# Nanobody design against a TRCF domain-containing protein

The target is a TRCF domain-containing protein from Enterobacteriaceae.

Target sequence, possibly a single domain: PALIPEDYLPDVHARLILYKRIANAPDEEGLRELQVEMIDRFGLLPDPAKNLMRLTLLKLQAEKLGILKVDAGPQGGRIEFAADTQVDPLVG

Starting nanobody, numbered sequentially along the chain: QVQLVESGGGLVQPGGRLRLSCAASGFPFPPPVSQWYRQSPGTERELVAAIIGIGDPTDYGDSVKGRFTISRDNAKTTVYLEMNSLKPEDTATYYCSADLNAIDYWGRGTQVTVSS

Computed backbone of the complex, before any changes:
């Protein structure tokens, strides 16, 4: 499961605030900083909370990739963006 | 425009059940967080239930845990609150809320009255 467990943070209001902050993290760095804050305040993340962070990170990466594909690959472009090396300015 | 419209409230006897609906429009669904809150006259607004857009975890206020269930139908862009084993203490105006970009949007509310 991907959630903030009750025994990690018993106060439902605090969990809801964190859910909102996680969902509204602007980028991977913001999410990482939030994870550090949680560890500092509440302790090491249990597995369900790690899963929530992984899914959120995946969502952020998917949004960047979706934007990148639209910007870099016109329709009719092959899979060069992902499979070939002809033009890929963001390989770095 | 963001709209959240609650329905399904009414008068019910103790031990009864109701299902509230929150029809959403004007934003990509589901939002990051959807919530139900309630408020009785003279009291502070109380969190009832929440469902998270990532992974669909749910959370509940202590006073309703085990009796209420939040759920979501993405095709109908609607959030639900199933209320079972209703008590007079559940009497309140119930509000649907959605978090979009760290701003909470609210519906007008629907009245639930539990009385014998």
């Amino acid at each position: 499961p991907a959630l903030i467990p009750e025994d990690y943070l018993p106060d439902v209001h605090a969990r809801l605030i964190l859910y909102k902050r996680i969902a509204n993290a602007p980028d991977e760095e913001g999410l990482r900083e939030l994870q550090v804050e949680m560890i500092d305040r509440f302790g090491l993340l249990p597995d369900p909370a790690k899963n929530l962070m992984r899914l959120t990170l995946l969502k952020l990466q998917a949004e960047k990739l979706g934007i990148l594909k639209v910007d870099a690959g016109p329709q009719g472009g092959r899979i060069e963006f992902a499979a070939d090396t002809q033009v890929d300015p963001l390989v770095g | 425009q963001v709209q959240l419209v609650e329905s399904g409230g009414g008068l019910v006897q103790p031990g009864g059940r109701l299902r509230l609906s929150c029809a959403a429009s004007g934003f990509p669904f589901p939002p990051p967080v959807s919530q139900w809150y309630r408020q009785s006259p003279g009291t502070e607004r109380e969190l009832v239930a929440a469902i998270i857009g990532i992974g669909d975890p749910t959370d509940y206020g202590d006073s309703v845990k085990g009796r209420f269930t939040i759920s979501r139908d993405n095709a109908k862009t609607t959030v639900y609150l199933e209320m079972n084993s209703l008590k007079p203490e559940d009497t309140a105006t119930y509000y649907c809320s959605a978090d979009l970009n760290a701003i909470d949007y609210w519906g007008r509310g629907t009245q639930v009255t539990v009385s014998s």

All structures and binding outcomes here are computed predictions, with no experimental affinity data behind them.

## CDR2 and CDR3

The I52L variant is expected to be a weaker binder than the starting design, which remains the parent sequence. In CDR2, the binder's Ile52 packs against target Tyr19, and leucine does too. Around it, binder Pro57 loses contact with that ring while binder Asp59 gains it. Moving the side-chain branch point may disturb how these neighbors share the tyrosine.

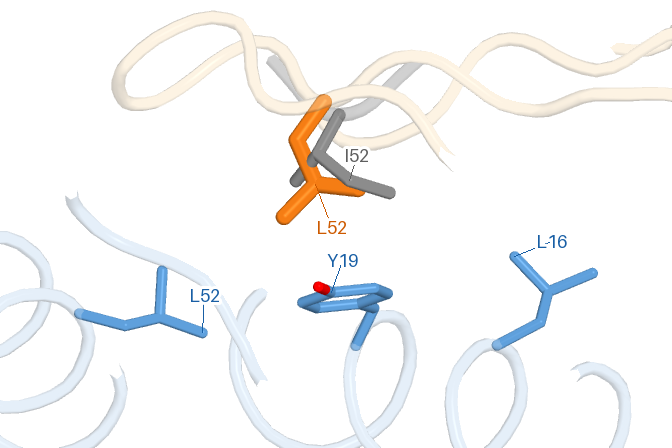
I52L beside target Leu16, Tyr19 and Leu52, with the old side chain in gray, the new one in orange and target residues in blue. Each close-up shows one of several predicted models, with close polar atoms joined by dashes; the discussion ignores those that don't recur across predictions.

With N101F in CDR3, predicted binding is sharply reduced. The binder's Asn101 only grazes target Asn24, yet with phenylalanine there the complex cannot be modelled with confidence. So light a contact does not explain a loss this large.

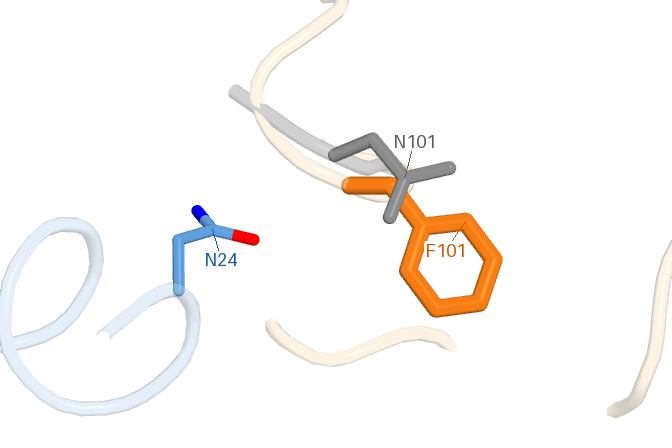
N101F, overlaid on the parent's pose, near target Asn24.

I54A is strongly disfavored by the calculation. The binder's Ile54, in CDR2, lies against Leu55, Thr56 and Lys59 on a target helix, and the alanine variant has no reliable binding pose. A methyl group is probably too small to cover this patch.

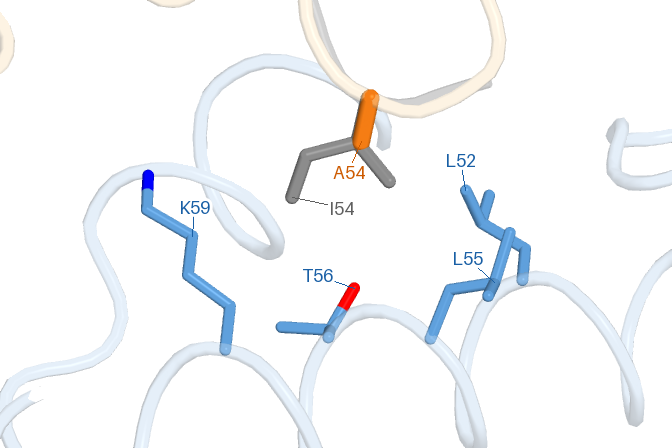
I54A, overlaid on the parent's pose, with target Leu52, Leu55, Thr56 and Lys59.

## Around target Lys20 and Asn24

The D99N edit in CDR3 is expected to enhance affinity, and it enters the parent sequence. Like the aspartate, binder Asn99 packs against target Lys20 and hydrogen-bonds to target Asn24. Elsewhere, binder Ile54 now also reaches target Leu52. Binder Asp104 already supplies a salt bridge to Lys20, so a neutral amide at 99 may keep the useful contacts without the cost of partly burying another charge.

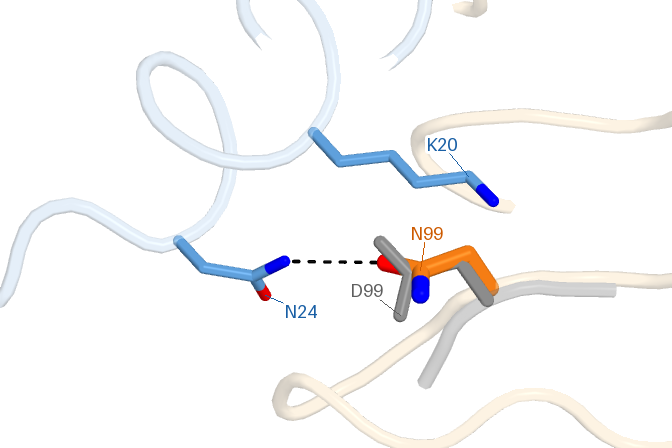
D99N with target Lys20 and Asn24.

P32N in CDR1 leaves predicted binding essentially unchanged and is not carried forward. The new asparagine keeps the proline's contact with target Ala23 and adds a hydrogen bond to target Asn24, but binder Gln35 stops packing against target Leu16. The gain and the loss may cancel.

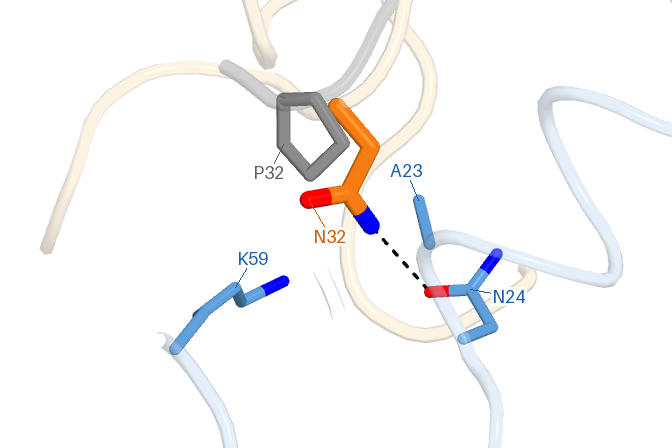
P32N with target Ala23, Asn24 and Lys59.

## Around target Arg15 and Tyr19

On the parent sequence carrying Asn99, I52L is again expected to reduce affinity. The leucine still meets target Tyr19, but the binder's Pro32, Leu47 and Ile54 lose their contacts with target Ala23, His13 and Leu52, respectively. Binder Asp62 also comes close to the like-charged target Glu6. These scattered changes suggest that the whole nanobody sits a little differently.

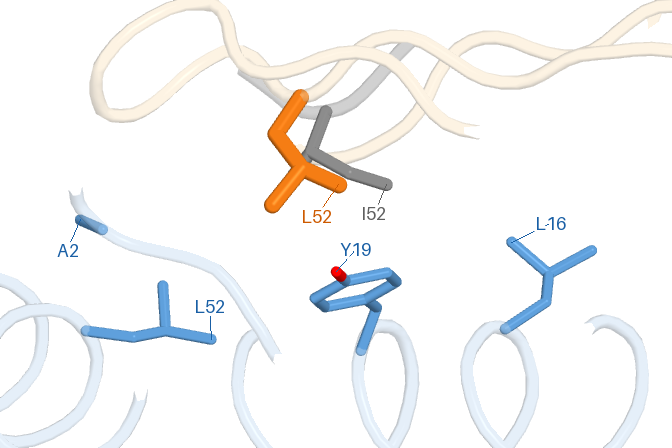
I52L with target Ala2, Leu16, Tyr19 and Leu52.

The D59W variant is expected to be a much weaker binder. In CDR2, the binder's Asp59 packs against target Val12 and forms a salt bridge with target Arg15, whereas tryptophan yields no dependable model of the complex. The indole cannot replace the charge pairing and may also be too bulky for the site.

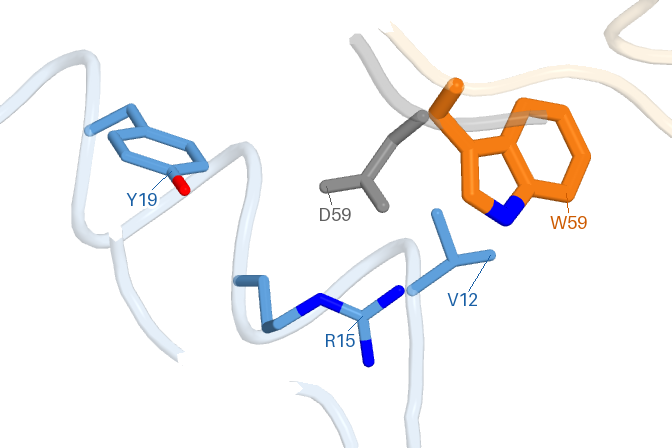
D59W with target Val12, Arg15 and Tyr19.

## The CDR3 backbone and the CDR2 loop

A102G is favored by the calculation, so the parent sequence now carries both Asn99 and Gly102. The binder's Ala102 packs against target Asn24 and makes a backbone hydrogen bond to it. Glycine gives up the packing but keeps the bond. The methyl group therefore seems dispensable, and a more flexible backbone may let CDR3 settle against Asn24 with less strain.

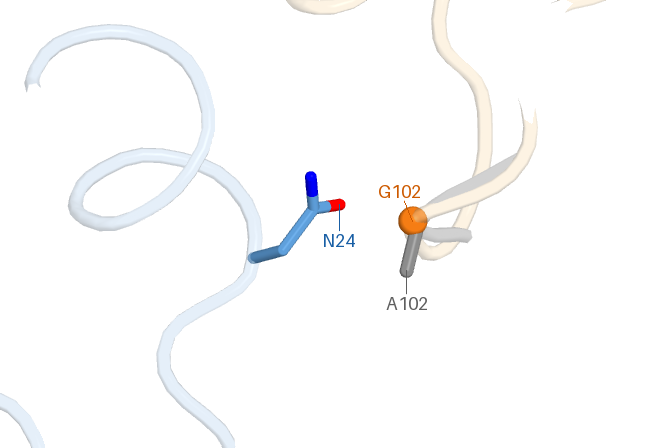
A102G beside target Asn24.

Predicted binding falls steeply with P57L. The binder's Pro57, in CDR2, rests on target Leu3 and Tyr19, while leucine touches target Ala2 instead. Binder Asp59 gains packing and a hydrogen bond with Tyr19, but the binder's Pro32, Leu47 and Ile54 each give up a contact, and its Asp62 approaches target Glu6. Proline's compact ring probably both fits this spot and holds the loop in shape.

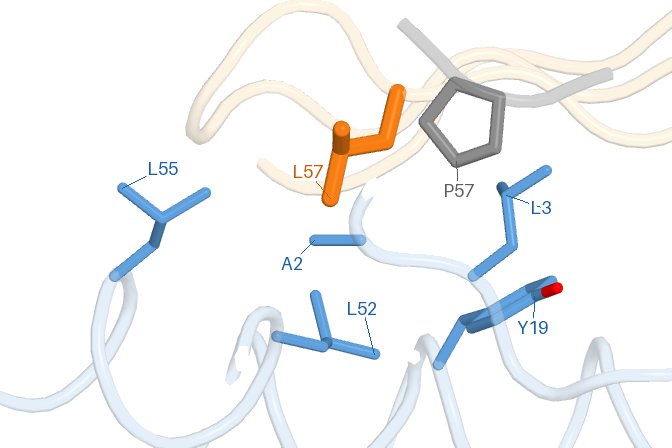
P57L with target Ala2, Leu3, Tyr19, Leu52 and Leu55.

I52L, now alongside Asn99 and Gly102, is disfavored by the calculation once more. Here the leucine reaches target Leu52 as well as Tyr19, and binder Asp59 hydrogen-bonds to that tyrosine. However, the binder's Leu47, Ile54 and Pro57 separate from target His13, Leu52 and Tyr19, respectively, and binder Asp62 nears target Glu6. The leucine appears to gain its contact at its neighbors' expense.

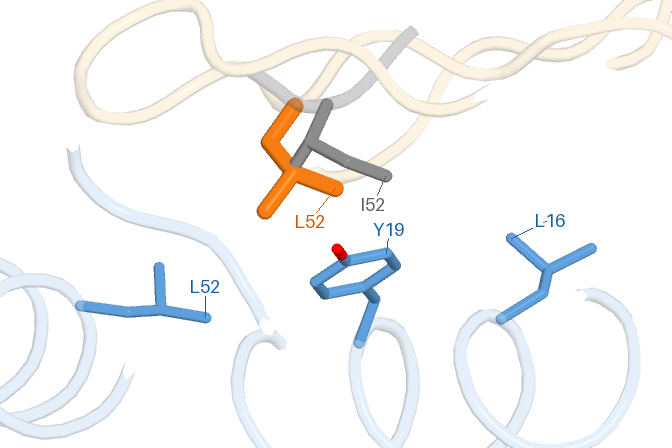
I52L with target Leu16, Tyr19 and Leu52.

With N101K, predicted binding is about the same, and the parent sequence keeps its asparagine. In this background, binder residue 101 hydrogen-bonds to target Asn24 through its backbone, which lysine does equally well. Given the earlier phenylalanine result, the position may accept polar side chains more readily than a bulky aromatic one.

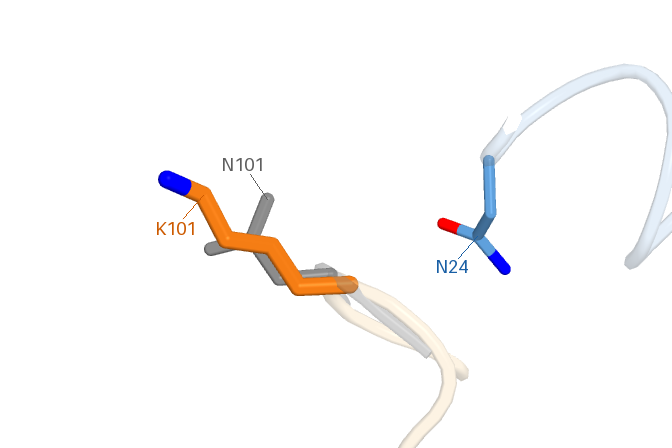
N101K beside target Asn24.

## The CDR2 face

The I52F edit is expected to reduce affinity. Phenylalanine packs against target Tyr19 just as the binder's isoleucine does, and the contacts show no clear cause for the decline. A flat ring may simply fit less well than a compact, β-branched side chain.

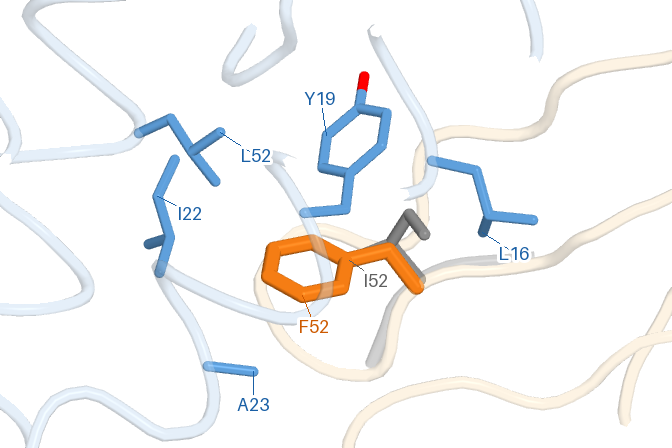
I52F with target Leu16, Tyr19, Ile22, Ala23 and Leu52.

D59S gives a variant that is expected to be a weaker binder. The salt bridge from binder Asp59 to target Arg15 disappears, along with its packing on target Val12, and the short serine only brushes Val12, Arg15 and Tyr19. Binder Ile54 also loses target Thr56. Since both a small and a large neutral replacement fare worse, the negative charge probably matters.

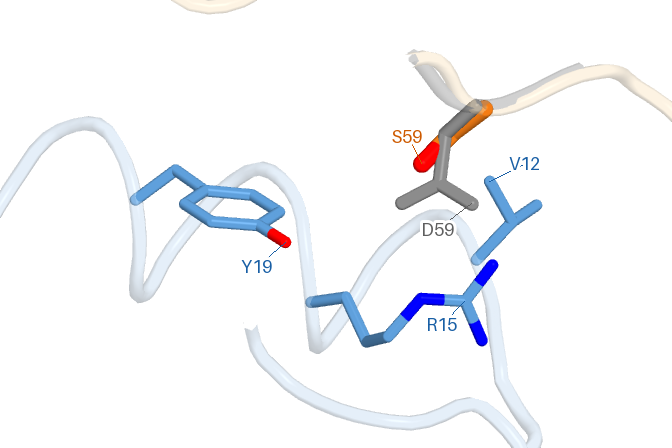
D59S with target Val12, Arg15 and Tyr19.

P57E is heavily disfavored by the calculation. Glutamate keeps the proline's contact with target Leu3 but not the one with Tyr19. Binder Ile54 loses target Leu52 and Thr56, and binder Asp62 moves near target Glu6. Both replacements for Pro57 thus leave the tyrosine and loosen Ile54's packing, consistent with proline organizing CDR2.

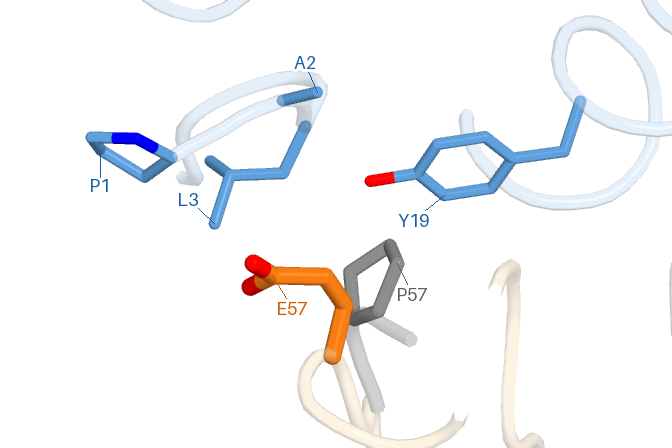
P57E with target Pro1, Ala2, Leu3 and Tyr19.

For I52Y, predicted binding is reduced. The binder's new tyrosine retains the contact with target Tyr19 and extends to target Leu16, yet the broader contact brings no benefit. Leucine, phenylalanine and tyrosine all reach Tyr19 and all fall short of isoleucine, which points to shape being more important than size here.

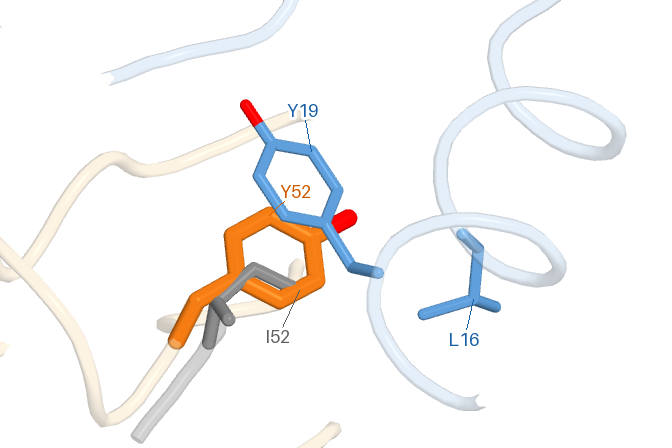
I52Y with target Leu16 and Tyr19.

I54E is expected to reduce affinity greatly. The binder's Ile54 packs against target Leu52, Leu55, Thr56 and Lys59, and glutamate exchanges all of this for a salt bridge to the lysine. Binder Pro57 also loses target Tyr19. As with alanine, the likely problem is lost nonpolar coverage, for which an ion pair appears a poor substitute.

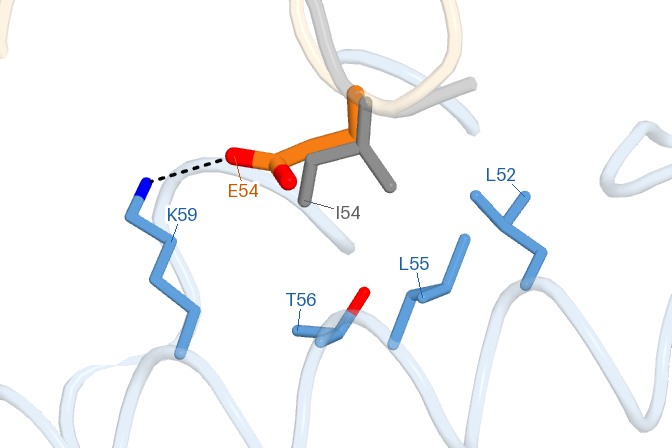
I54E with target Leu52, Leu55, Thr56 and Lys59.

## CDR1 beside target Lys20

The V33L variant is disfavored by the calculation. The binder's Val33 touches both target Tyr19 and Lys20, while leucine keeps only Lys20. Binder Gln35 also loses its hydrogen bond to that lysine. The longer side chain may crowd Lys20 out of its preferred position.

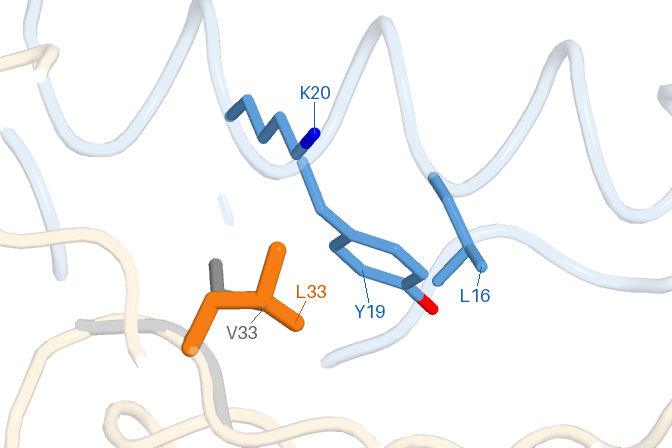
V33L with target Leu16, Tyr19 and Lys20.

## The resulting complex

The best design carries D99N and A102G, both in CDR3. It is expected to be a much stronger binder than the starting nanobody, although its interface is predicted with only moderate confidence.

Final sequence: QVQLVESGGGLVQPGGRLRLSCAASGFPFPPPVSQWYRQSPGTERELVAAIIGIGDPTDYGDSVKGRFTISRDNAKTTVYLEMNSLKPEDTATYYCSANLNGIDYWGRGTQVTVSS

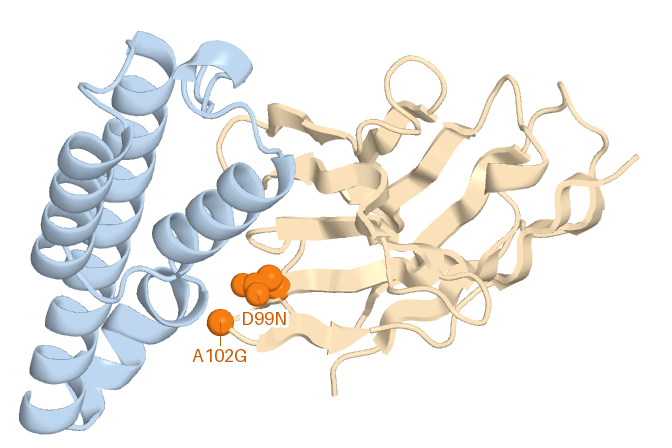
The whole final complex, with the target in pale blue, the binder in pale orange and the side chains that differ from the start as orange spheres.

## What the target wants from a binder

The predictions favor a closely fitted nonpolar surface over target Tyr19 and the neighboring Leu52, Leu55 and Thr56. The binder provides it with isoleucine at 52 and 54, proline at 57 and valine at 33. Binder Leu47 and Ala50, neither of them varied, extend this packing to target Leu16, with Leu47 also covering Val12 and His13.

Charge pairs flank this surface in the model. Aspartate is preferred at binder position 59, opposite target Arg15. The unvaried binder residues Asp104 and Lys65 pair with target Lys20 and Glu6, respectively, and binder Gln35 hydrogen-bonds to Lys20. At target Asn24, the calculation favors a neutral asparagine at binder position 99 and glycine at 102, with backbone hydrogen bonds from 101 and 102. Asparagine at 32 and lysine at 101 are tolerated without predicted gain.

The predictions argue against shrinking or charging binder position 54, replacing Pro57, removing the charge at 59, lengthening 33, placing leucine or an aromatic ring at 52, or putting phenylalanine at 101. A new contact is worth little in these models when it costs the packing around it.